# Antibody Fv edits against a Vibrionaceae DUF2541 domain-containing protein

Target sequence, possibly a single domain of the protein: MRVLLTFFVIALTFSQPAFAKGWEHLAERRVTYKEDTDRVNINWFNRDIHQIRLKSKQGIINMDSITLHFRDGSKQVTNDLGILLKGKTSRAINVPRHQSRNLRRVTFKYKSVGNQKTDIAGITKRGIVEIQAKRR

Starting Fv: VH: EVQLVESGAEVKKPGSSVKVSCKASGGTFSLYFISWVRQAPGQGLEWMGRILPILGFTRYAQKFQGRVTITADESTSTAYMELSSLRSEDTAVYYCARDDWDTPPSSLDYWGQGTTVTVSS VL: QSALTQPASVSGSLGQSVTISCTGTSSYNLDGYPVSWYQQHPGKAPNLMIYDDKRPSGVSNRFSGSKSGNTASLTISGLQAEDEADYYCSSEASSNRIVFGGGTKLTVL

In silico complex, binder last:
């Protein structure tokens, strides 16, 4: 009579919060040559978001405005963000400390620099923009 | 390789204007910012403004807003900086400089040789 | 409008190391912004030495850059006579604007 007691040790690696001190991916969007409004809903409410920024993965982006929408119905509009070159990141947009856990949506007004003519000529490309967040 | 060649030295009277050119060769002109940076004798570097030629999009340092105009001609790959209402403190070397595509924002990888502008009566 | 503060001068002896600091203000924090460093010899245009924490091709590995919070640092190891120059930090301000530090004169003793 031999009872083989196999202790199966389940090593539960608890995932640390998705927040780290570095920049994290939130979303990726394709940008047309006409002004368009895109949005990212935040599945991260109750997380301590410090900053939001855009990164161009492709194309040059003319940024009009970015709006932070908070759970209490308030919003923060940032205008005059300028031009985002390929491979570059925008200046970071600060989330107010008292609102760090209340961000529910970010909306973006922007367009790709160029048109179909310059695209076909290989001078410009339609934008691909990554939205990034940094936690406290 | 990108090269930036500026126009020659200038002597100007107070109250006049100066227009410095910067001709780019190598690489794609229209898709990069061209910046203008000046340096008065014995002083530090001072960013004046920049242009993205494909859009004609400009940004100026607040100190120069209203006096500086930066333009570009895509057909000749040439940027221009015009400074009006000149004063003696505008005596400086004026550089054009360009970003590189692969670097973080605001790295000025390529510089012109500098244009000396002297403002005296 | 100098948003970046550098010491006016630093010195070091041949073969030693020196560090040049670049500090933002409370209203202009370097956290989240890349910092570039330029070397300028008398009568010459500035030369890009460091962008963020990287070196352009052809720049000696004696030059290194770092940043912690609101302060960036340029470190030059194994000082040589040709390192005697002016050094400027720069960063991006809002809306595609650039700012420079006031500059630091490095003297090699």
């Amino acid at each position: 009579m031999r009872v083989l007691l196999t202790f199966f040790v389940i090593a539960l690696t608890f995932s640390q919060p998705a927040f780290a001190k570095g920049w994290e991916h939130l979303a990726e969007r394709r940008v047309t040559y006409k002004e368009d409004t895109d949005r990212v809903n935040i599945n991260w409410f109750n997380r301590d978001i410090h900053q939001i920024r855009l990164k161009s993965k492709q194309g040059i982006i003319n940024m009009d405005s970015i709006t932070l929408h908070f759970r209490d119905g308030s919003k923060q509009v940032t205008n005059d963000l300028g031009i985002l070159l390929k491979g570059k990141t925008s200046r970071a947009i600060n989330v107010p400390r008292h609102q760090s856990r209340n961000l529910r949506r970010v909306t973006f007004k922007y367009k790709s620099v160029g048109n179909q003519k310059t695209d076909i000529a290989g001078i410009t490309k339609r934008g691909i923009v990554e939205i990034q967040a940094k936690r406290r | 390789e990108v090269q930036l060649v500026e126009s020659g030295a200038e002597v100007k009277k107070p109250g006049s204007s100066v227009k410095v050119s910067c001709k780019a060769s190598g690489g794609t002109f229209s898709l990069y910012f061209i910046s203008w940076v000046r340096q008065a004798p014995g002083q530090g570097l001072e960013w004046m403004g920049r242009i993205l030629p494909i859009l004609g999009f400009t940004r100026y340092a607040q100190k120069f807003q209203g006096r500086v105009t930066i333009t570009a001609d895509e057909s000749t790959s040439t940027a221009y900086m015009e400074l009006s209402s000149l004063r003696s403190e505008d005596t400086a070397v004026y550089y054009c400089a360009r970003d590189d595509w692969d670097t973080p924002p605001s790295s000025l990888d390529y510089w012109g040789q500098g244009t000396t502008v002297t403002v005296s009566s | 409008q100098s948003a970046l503060t550098q010491p006016a001068s630093v010195s070091g002896s041949l073969g030693q190391s020196v560090t040049i600091s670049c500090t933002g203000t409370s209203s202009y924090n370097l956290d989240g912004y890349p910092v570039s460093w330029y070397q300028q010899h008398p009568g010459k245009a500035p030369n890009l030495m460091i962008y963020d924490d990287k070196r352009p091709s052809g720049v000696s590995n004696r030059f290194s850059g770092s940043k912690s919070g609101n302060t960036a640092s340029l470190t030059i190891s194994g000082l040589q006579a040709e390192d005697e120059a002016d050094y400027y930090c720069s960063s991006e301000a809002s809306s595609n604007r650039i700012v420079f530090g006031g500059g630091t004169k490095l003297t090699v003793l």

Binder residues carry H: or L: for the heavy or light chain, numbered sequentially along each, and target residues have no prefix. All structures were modeled, so every binding effect is a prediction rather than a measurement.

The site lay mostly on target loops. H:F33, H:L52 and H:F57 covered a hydrophobic patch formed by I83 and L85, while H:L31 rested on I60 and H:L55 on V113. CDR-H3 met K88, H:R59 paired with D80, L:Y33 engaged R91, and L:N96 sat against G82 and I83. Each mutant was made from, and compared with, the best design at that point, called the parent.

## H:R59H + L:D31L

Predicted binding was reduced by H:R59H + L:D31L, and the parent was kept. H:R59 in CDR-H2 had formed a salt bridge with D80, whereas L:D31 in CDR-L1 had no stable partner. The mutant could not be placed confidently on the target. A shorter, mostly neutral histidine would probably lose the salt bridge, but either edit could have been responsible.

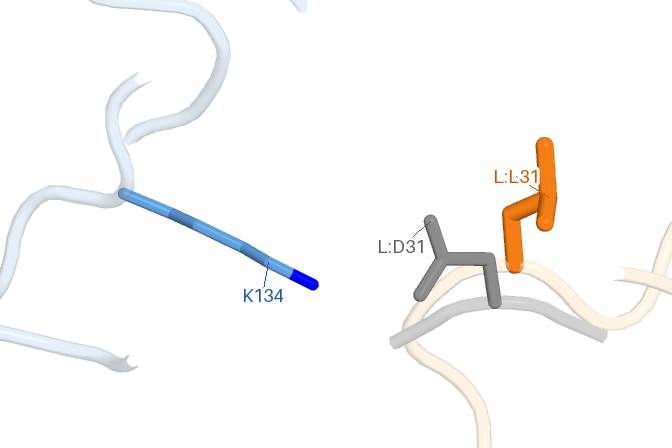
L:D31L with target K134, the mutant overlaid on the parent's pose, showing the old side chain in gray, the new one in orange and the target in blue. These views use one predicted model apiece and draw its polar contacts as dashes; the text goes by what most predictions agree on, which may be fewer bonds.

## H:W101D

H:W101D gave a predicted gain and was carried forward. The CDR-H3 tryptophan had only grazed K86 and K88, and the aspartate likewise made just a marginal contact with K88. Direct contacts therefore did not explain the gain. A negative charge plausibly suited the neighborhood of these lysines better than a large ring with little to pack against.

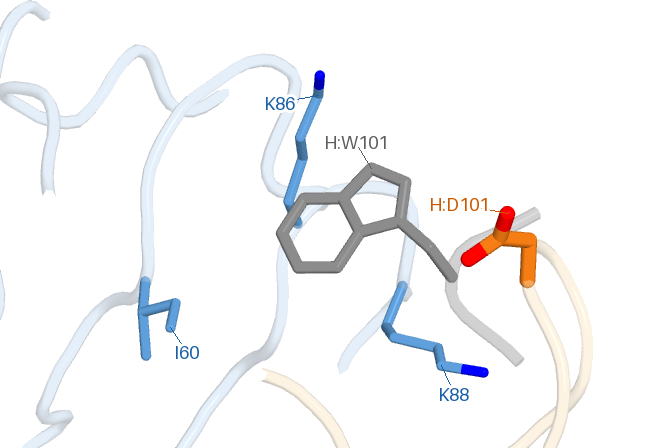
H:W101D with target I60, K86 and K88.

## L:P34Q

With L:P34Q, predicted binding was greatly improved, and this mutant became the parent. The CDR-L1 proline had made no lasting target contact, while glutamine hydrogen-bonded to T89. Elsewhere, D80 lost its packing with L:S94 and its backbone hydrogen bond with L:S95. The new bond, perhaps helped by release of proline's backbone constraint, appeared to outweigh those losses.

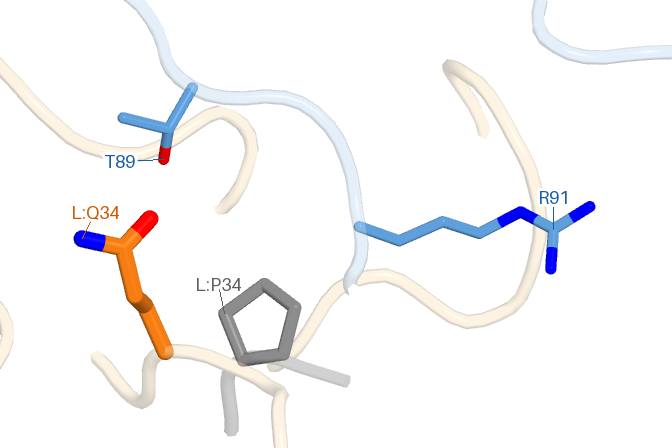
L:P34Q with target T89 and R91.

## H:P104N + L:N96S

A large predicted loss followed H:P104N + L:N96S, and neither edit was kept. H:P104 in CDR-H3 had only brushed K88. L:N96 in CDR-L3 had nestled against G82 and I83 and hydrogen-bonded to the I83 backbone. No reliable pose emerged for the mutant. L:N96 had more contacts to lose, but this pair alone could not separate the two effects.

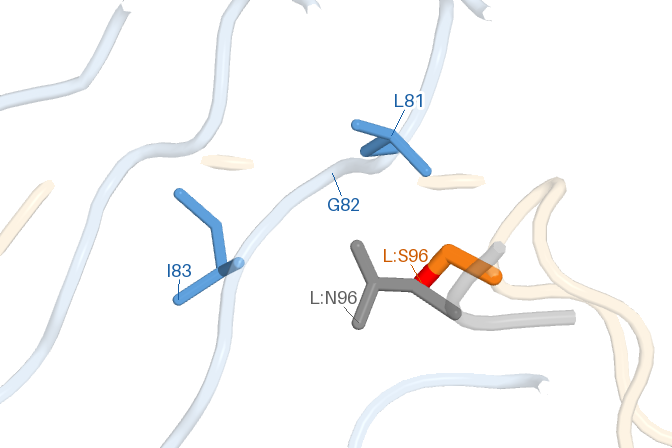
L:N96S, overlaid on the parent's pose, with target L81, G82 and I83.

## H:F33L

H:F33L was expected to reduce affinity sharply and was dropped. The CDR-H1 phenylalanine had lain across I83 and L85, and with leucine the binding mode became uncertain. Leucine is still hydrophobic, so the patch probably needed the reach and flat face of the ring as well.

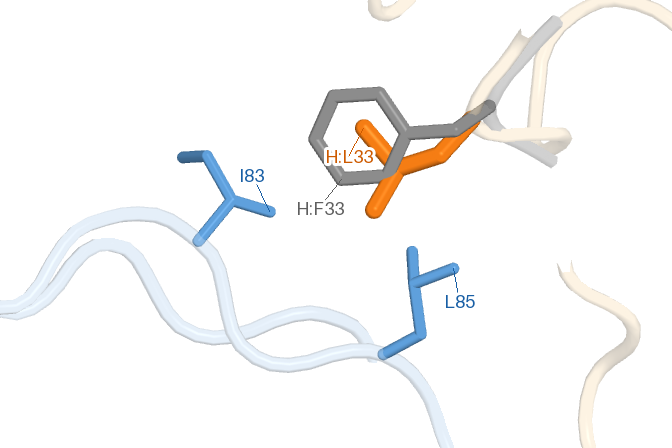
H:F33L with target I83 and L85.

## L:N96S

On its own, L:N96S caused a large predicted loss, so the parent stood. Again the model gave no trustworthy complex. Serine can form hydrogen bonds, but it may be too short to reach the I83 backbone while filling the space beside G82 and I83 as asparagine had. This edit was enough to account for the earlier paired loss, leaving the effect of H:P104N unknown.

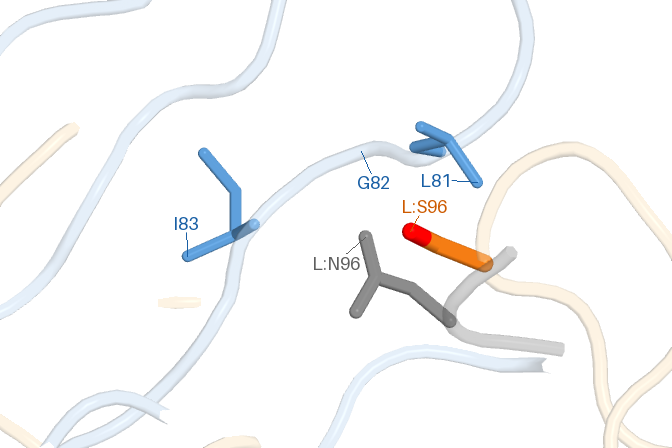
L:N96S with target L81, G82 and I83.

## H:D101I

Predicted binding was strongly reduced by H:D101I, which was not retained. In the current parent, H:D101 formed a salt bridge with K86, a contact not seen when the aspartate first went in. Isoleucine only skimmed K86 and K88. Losing the charge pair likely cost more than a new hydrogen bond between L:D31 and Q51 returned.

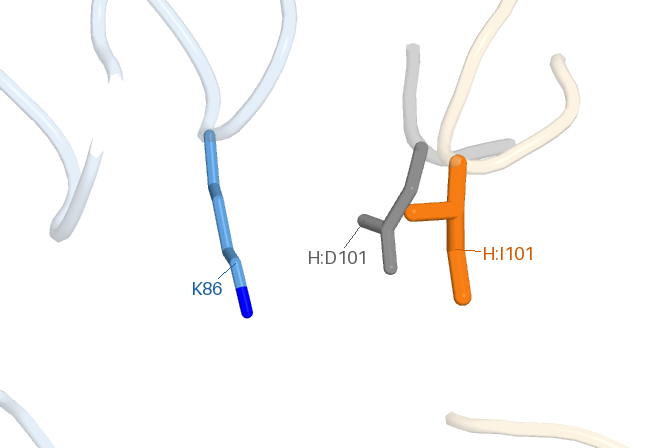
H:D101I with target K86.

## H:D99E + L:N96W

H:D99E + L:N96W produced a large predicted loss and was set aside. In CDR-H3, glutamate preserved the salt bridge that H:D99 had made with K88, but not the packing against that lysine. Tryptophan still covered G82 and I83 but lacked the asparagine's hydrogen bond to the I83 backbone. H:L52 picked up contact with I83. Each edit preserved only part of the original interaction, so either or both may have mattered.

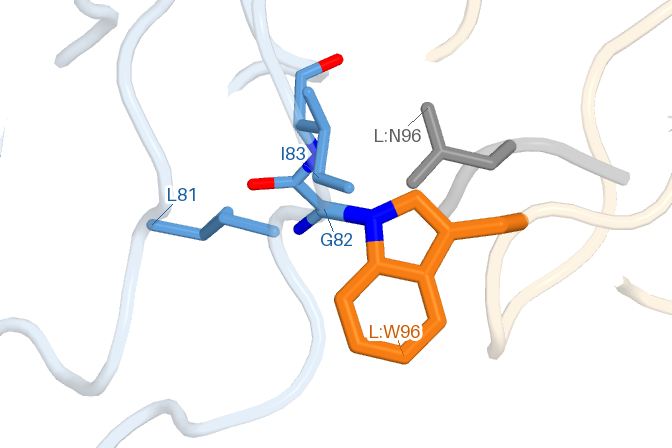
L:N96W with target L81, G82 and I83.

## H:F33I

For H:F33I, predicted binding was again greatly reduced, and phenylalanine stayed. Where the ring had packed against I83 and L85, isoleucine yielded no dependable pose. Together with the leucine result, this suggested that a smaller, branched aliphatic group could not reproduce the ring's fit.

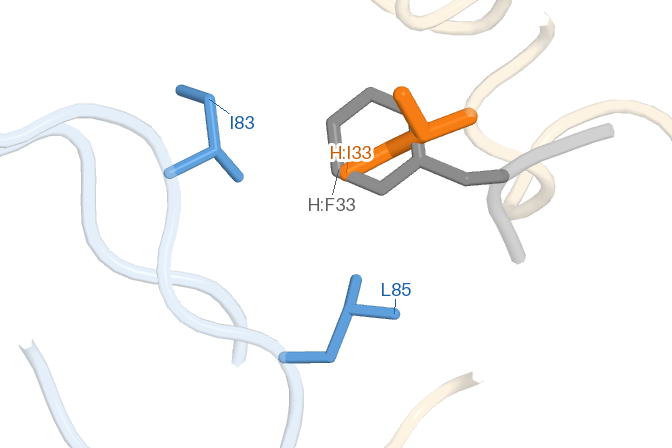
H:F33I with target I83 and L85.

## H:D101Y

H:D101Y was expected to reduce affinity substantially and was discarded. Tyrosine lay against K86 and G87, trading the K86 salt bridge for packing. Tryptophan, isoleucine and tyrosine had now all fared worse than aspartate here, which pointed to charge being more useful than added surface.

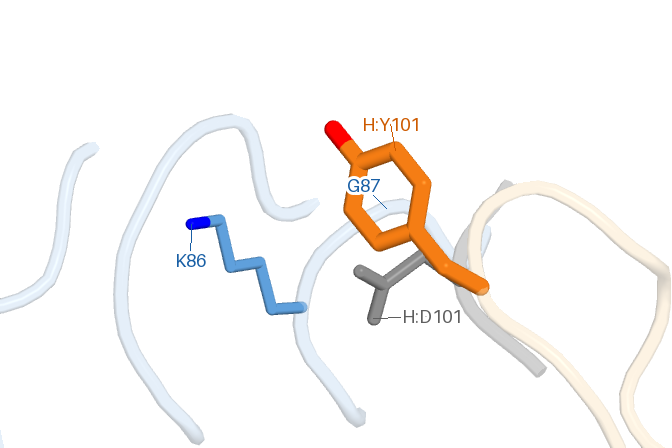
H:D101Y with target K86 and G87.

## H:F33M + L:E92R

The combination H:F33M + L:E92R brought a large predicted loss and was not adopted. Its position on the target was unresolved. Flexible methionine replaced the ring over I83 and L85, while in CDR-L3 a glutamate that had lightly touched R91 became positively charged. Poorer packing and repulsion from R91 were both plausible, but could not be told apart.

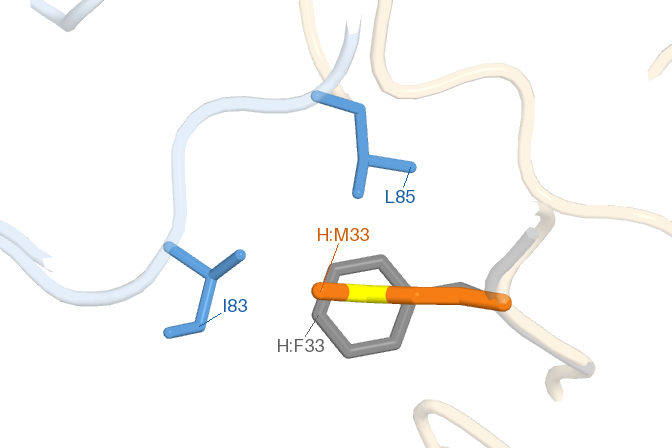
H:F33M, overlaid on the parent's pose, with target I83 and L85.

## H:P104F

H:P104F markedly reduced predicted binding, so proline was retained. Phenylalanine packed against T89, whereas proline had scarcely reached K88, and L:D31 exchanged its hydrogen bond to H50 for one to Q51. However, the salt bridges from H:D99 to K88 and from H:D101 to K86 both disappeared. Proline may have held CDR-H3 in a shape that presented those aspartates, or the bulky ring may have displaced the loop.

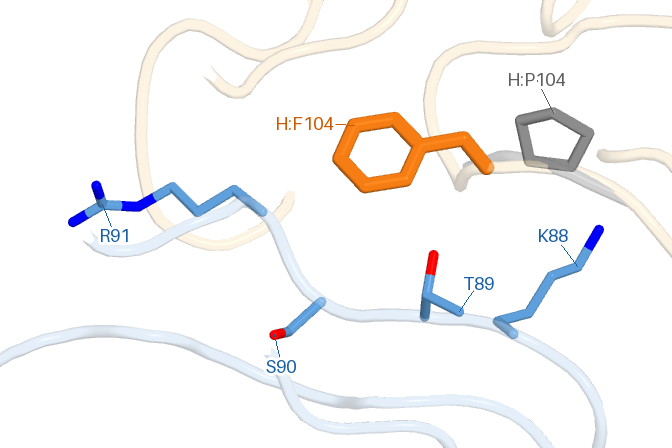
H:P104F with target K88, T89, S90 and R91.

## H:L55I + L:G32Q

H:L55I + L:G32Q was expected to enhance affinity, and both edits entered the parent. In CDR-H2, isoleucine rested on V113 as leucine had. In CDR-L1, glycine had made only glancing contact with Q51 and A92. Glutamine formed a backbone-to-backbone hydrogen bond with A92, bonded to that same backbone through its side chain, and packed against N94. L:D31 also gained a hydrogen bond to Q51. The contacts suggested L:G32Q as the main contributor, but neither edit was tested alone.

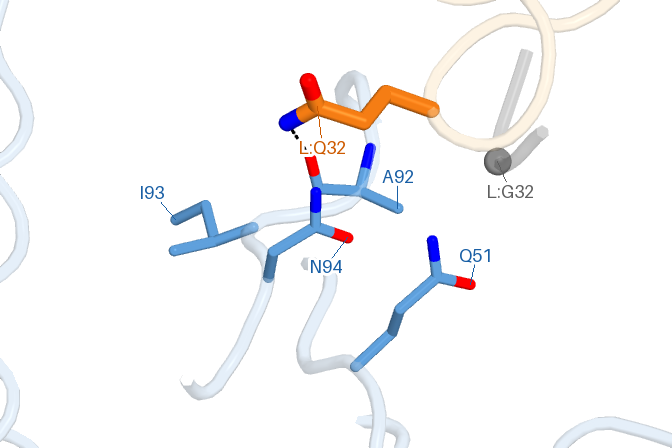
L:G32Q with target Q51, A92, I93 and N94.

## H:L31Y + H:F33Y

Predicted binding was heavily reduced with H:L31Y + H:F33Y, and the parent was unchanged. These CDR-H1 positions had supplied hydrophobic packing, H:L31 on I60 and H:F33 on I83 and L85. The mutant found no convincing pose. Extra bulk at H:31 or a hydroxyl buried at H:33 could have disturbed the fit, though the cause remained open.

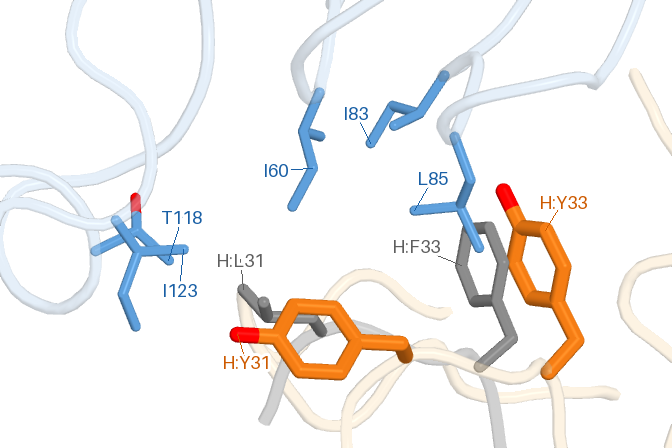
H:L31Y + H:F33Y with target I60, I83, L85, T118 and I123.

## H:D99G + L:N96R

H:D99G + L:N96R led to a large predicted loss and went no further. The complex could not be modeled with confidence. Glycine removed the side chain that had packed and paired with K88, and arginine put a long, charged group where asparagine had fitted against G82 and I83. Either change might have been enough.

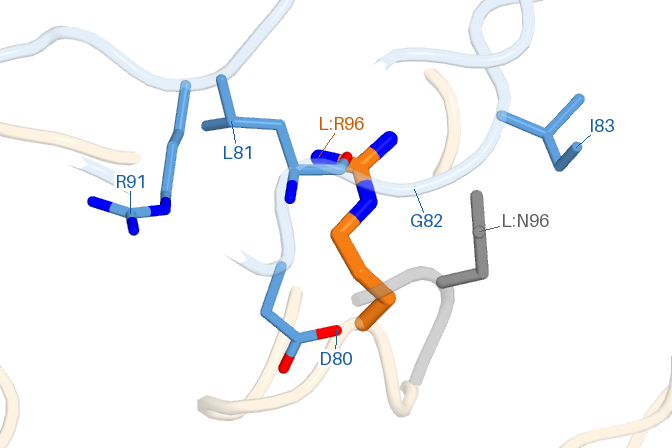
L:N96R with target D80, L81, G82, I83 and R91.

## L:N96I

L:N96I reduced predicted binding and was not kept. Isoleucine leaned on L81 instead of G82 and I83, and the hydrogen bond to the I83 backbone was gone. Other contacts shifted too: H:L52 moved from L85 to I83, the packing of H:D99 moved from K88 to L85, H:D100 lost its backbone bond to K88, and H:R59 regained a salt bridge with D80. Asparagine thus seemed to help hold the wider interface in register.

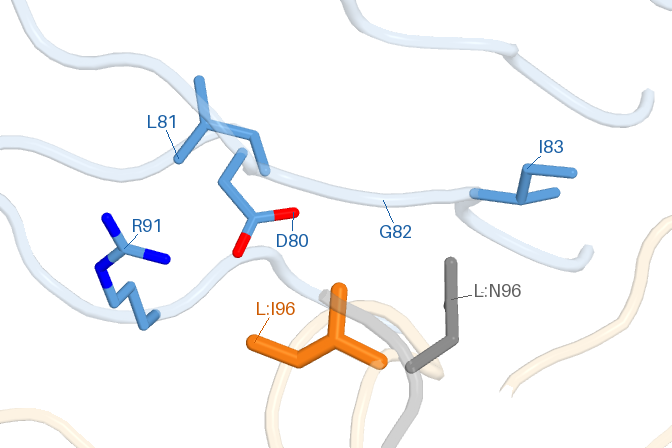
L:N96I with target D80, L81, G82, I83 and R91.

## The final design

The best design carried H:L55I + H:W101D + L:G32Q + L:P34Q. Its predicted binding was greatly improved over the start, and its interface was modeled with confidence.

Final Fv: VH: EVQLVESGAEVKKPGSSVKVSCKASGGTFSLYFISWVRQAPGQGLEWMGRILPIIGFTRYAQKFQGRVTITADESTSTAYMELSSLRSEDTAVYYCARDDDDTPPSSLDYWGQGTTVTVSS VL: QSALTQPASVSGSLGQSVTISCTGTSSYNLDQYQVSWYQQHPGKAPNLMIYDDKRPSGVSNRFSGSKSGNTASLTISGLQAEDEADYYCSSEASSNRIVFGGGTKLTVL

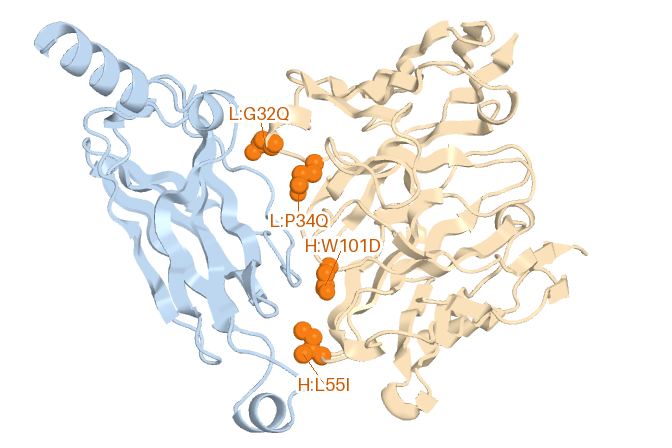
The whole final complex, with the target in pale blue, the binder in pale orange and side chains that differ from the start as orange spheres.

## What this target wants from a binder

The predictions favored a hydrophobic center, with phenylalanine at H:33 over I83 and L85, supported by H:L52 and H:F57. Aliphatic residues at H:31 and H:55 covered I60 and V113. Beside this patch, they favored an acidic CDR-H3, with H:D101 paired to K86, H:D99 paired to K88 and proline retained at H:104.

On the light chain, the models preferred amide side chains: asparagine at L:96 for the I83 backbone, glutamine at L:34 for T89 and, less certainly, glutamine at L:32 for A92 and N94. L:D31 added hydrogen bonds to H50 and Q51, and L:Y33 lay against R91.

The predictions argued against aliphatic replacements at H:33, uncharged bulk at H:101, phenylalanine at H:104 and giving up the asparagine at L:96. New packing generally did not make up for a lost salt bridge or hydrogen bond to the target backbone.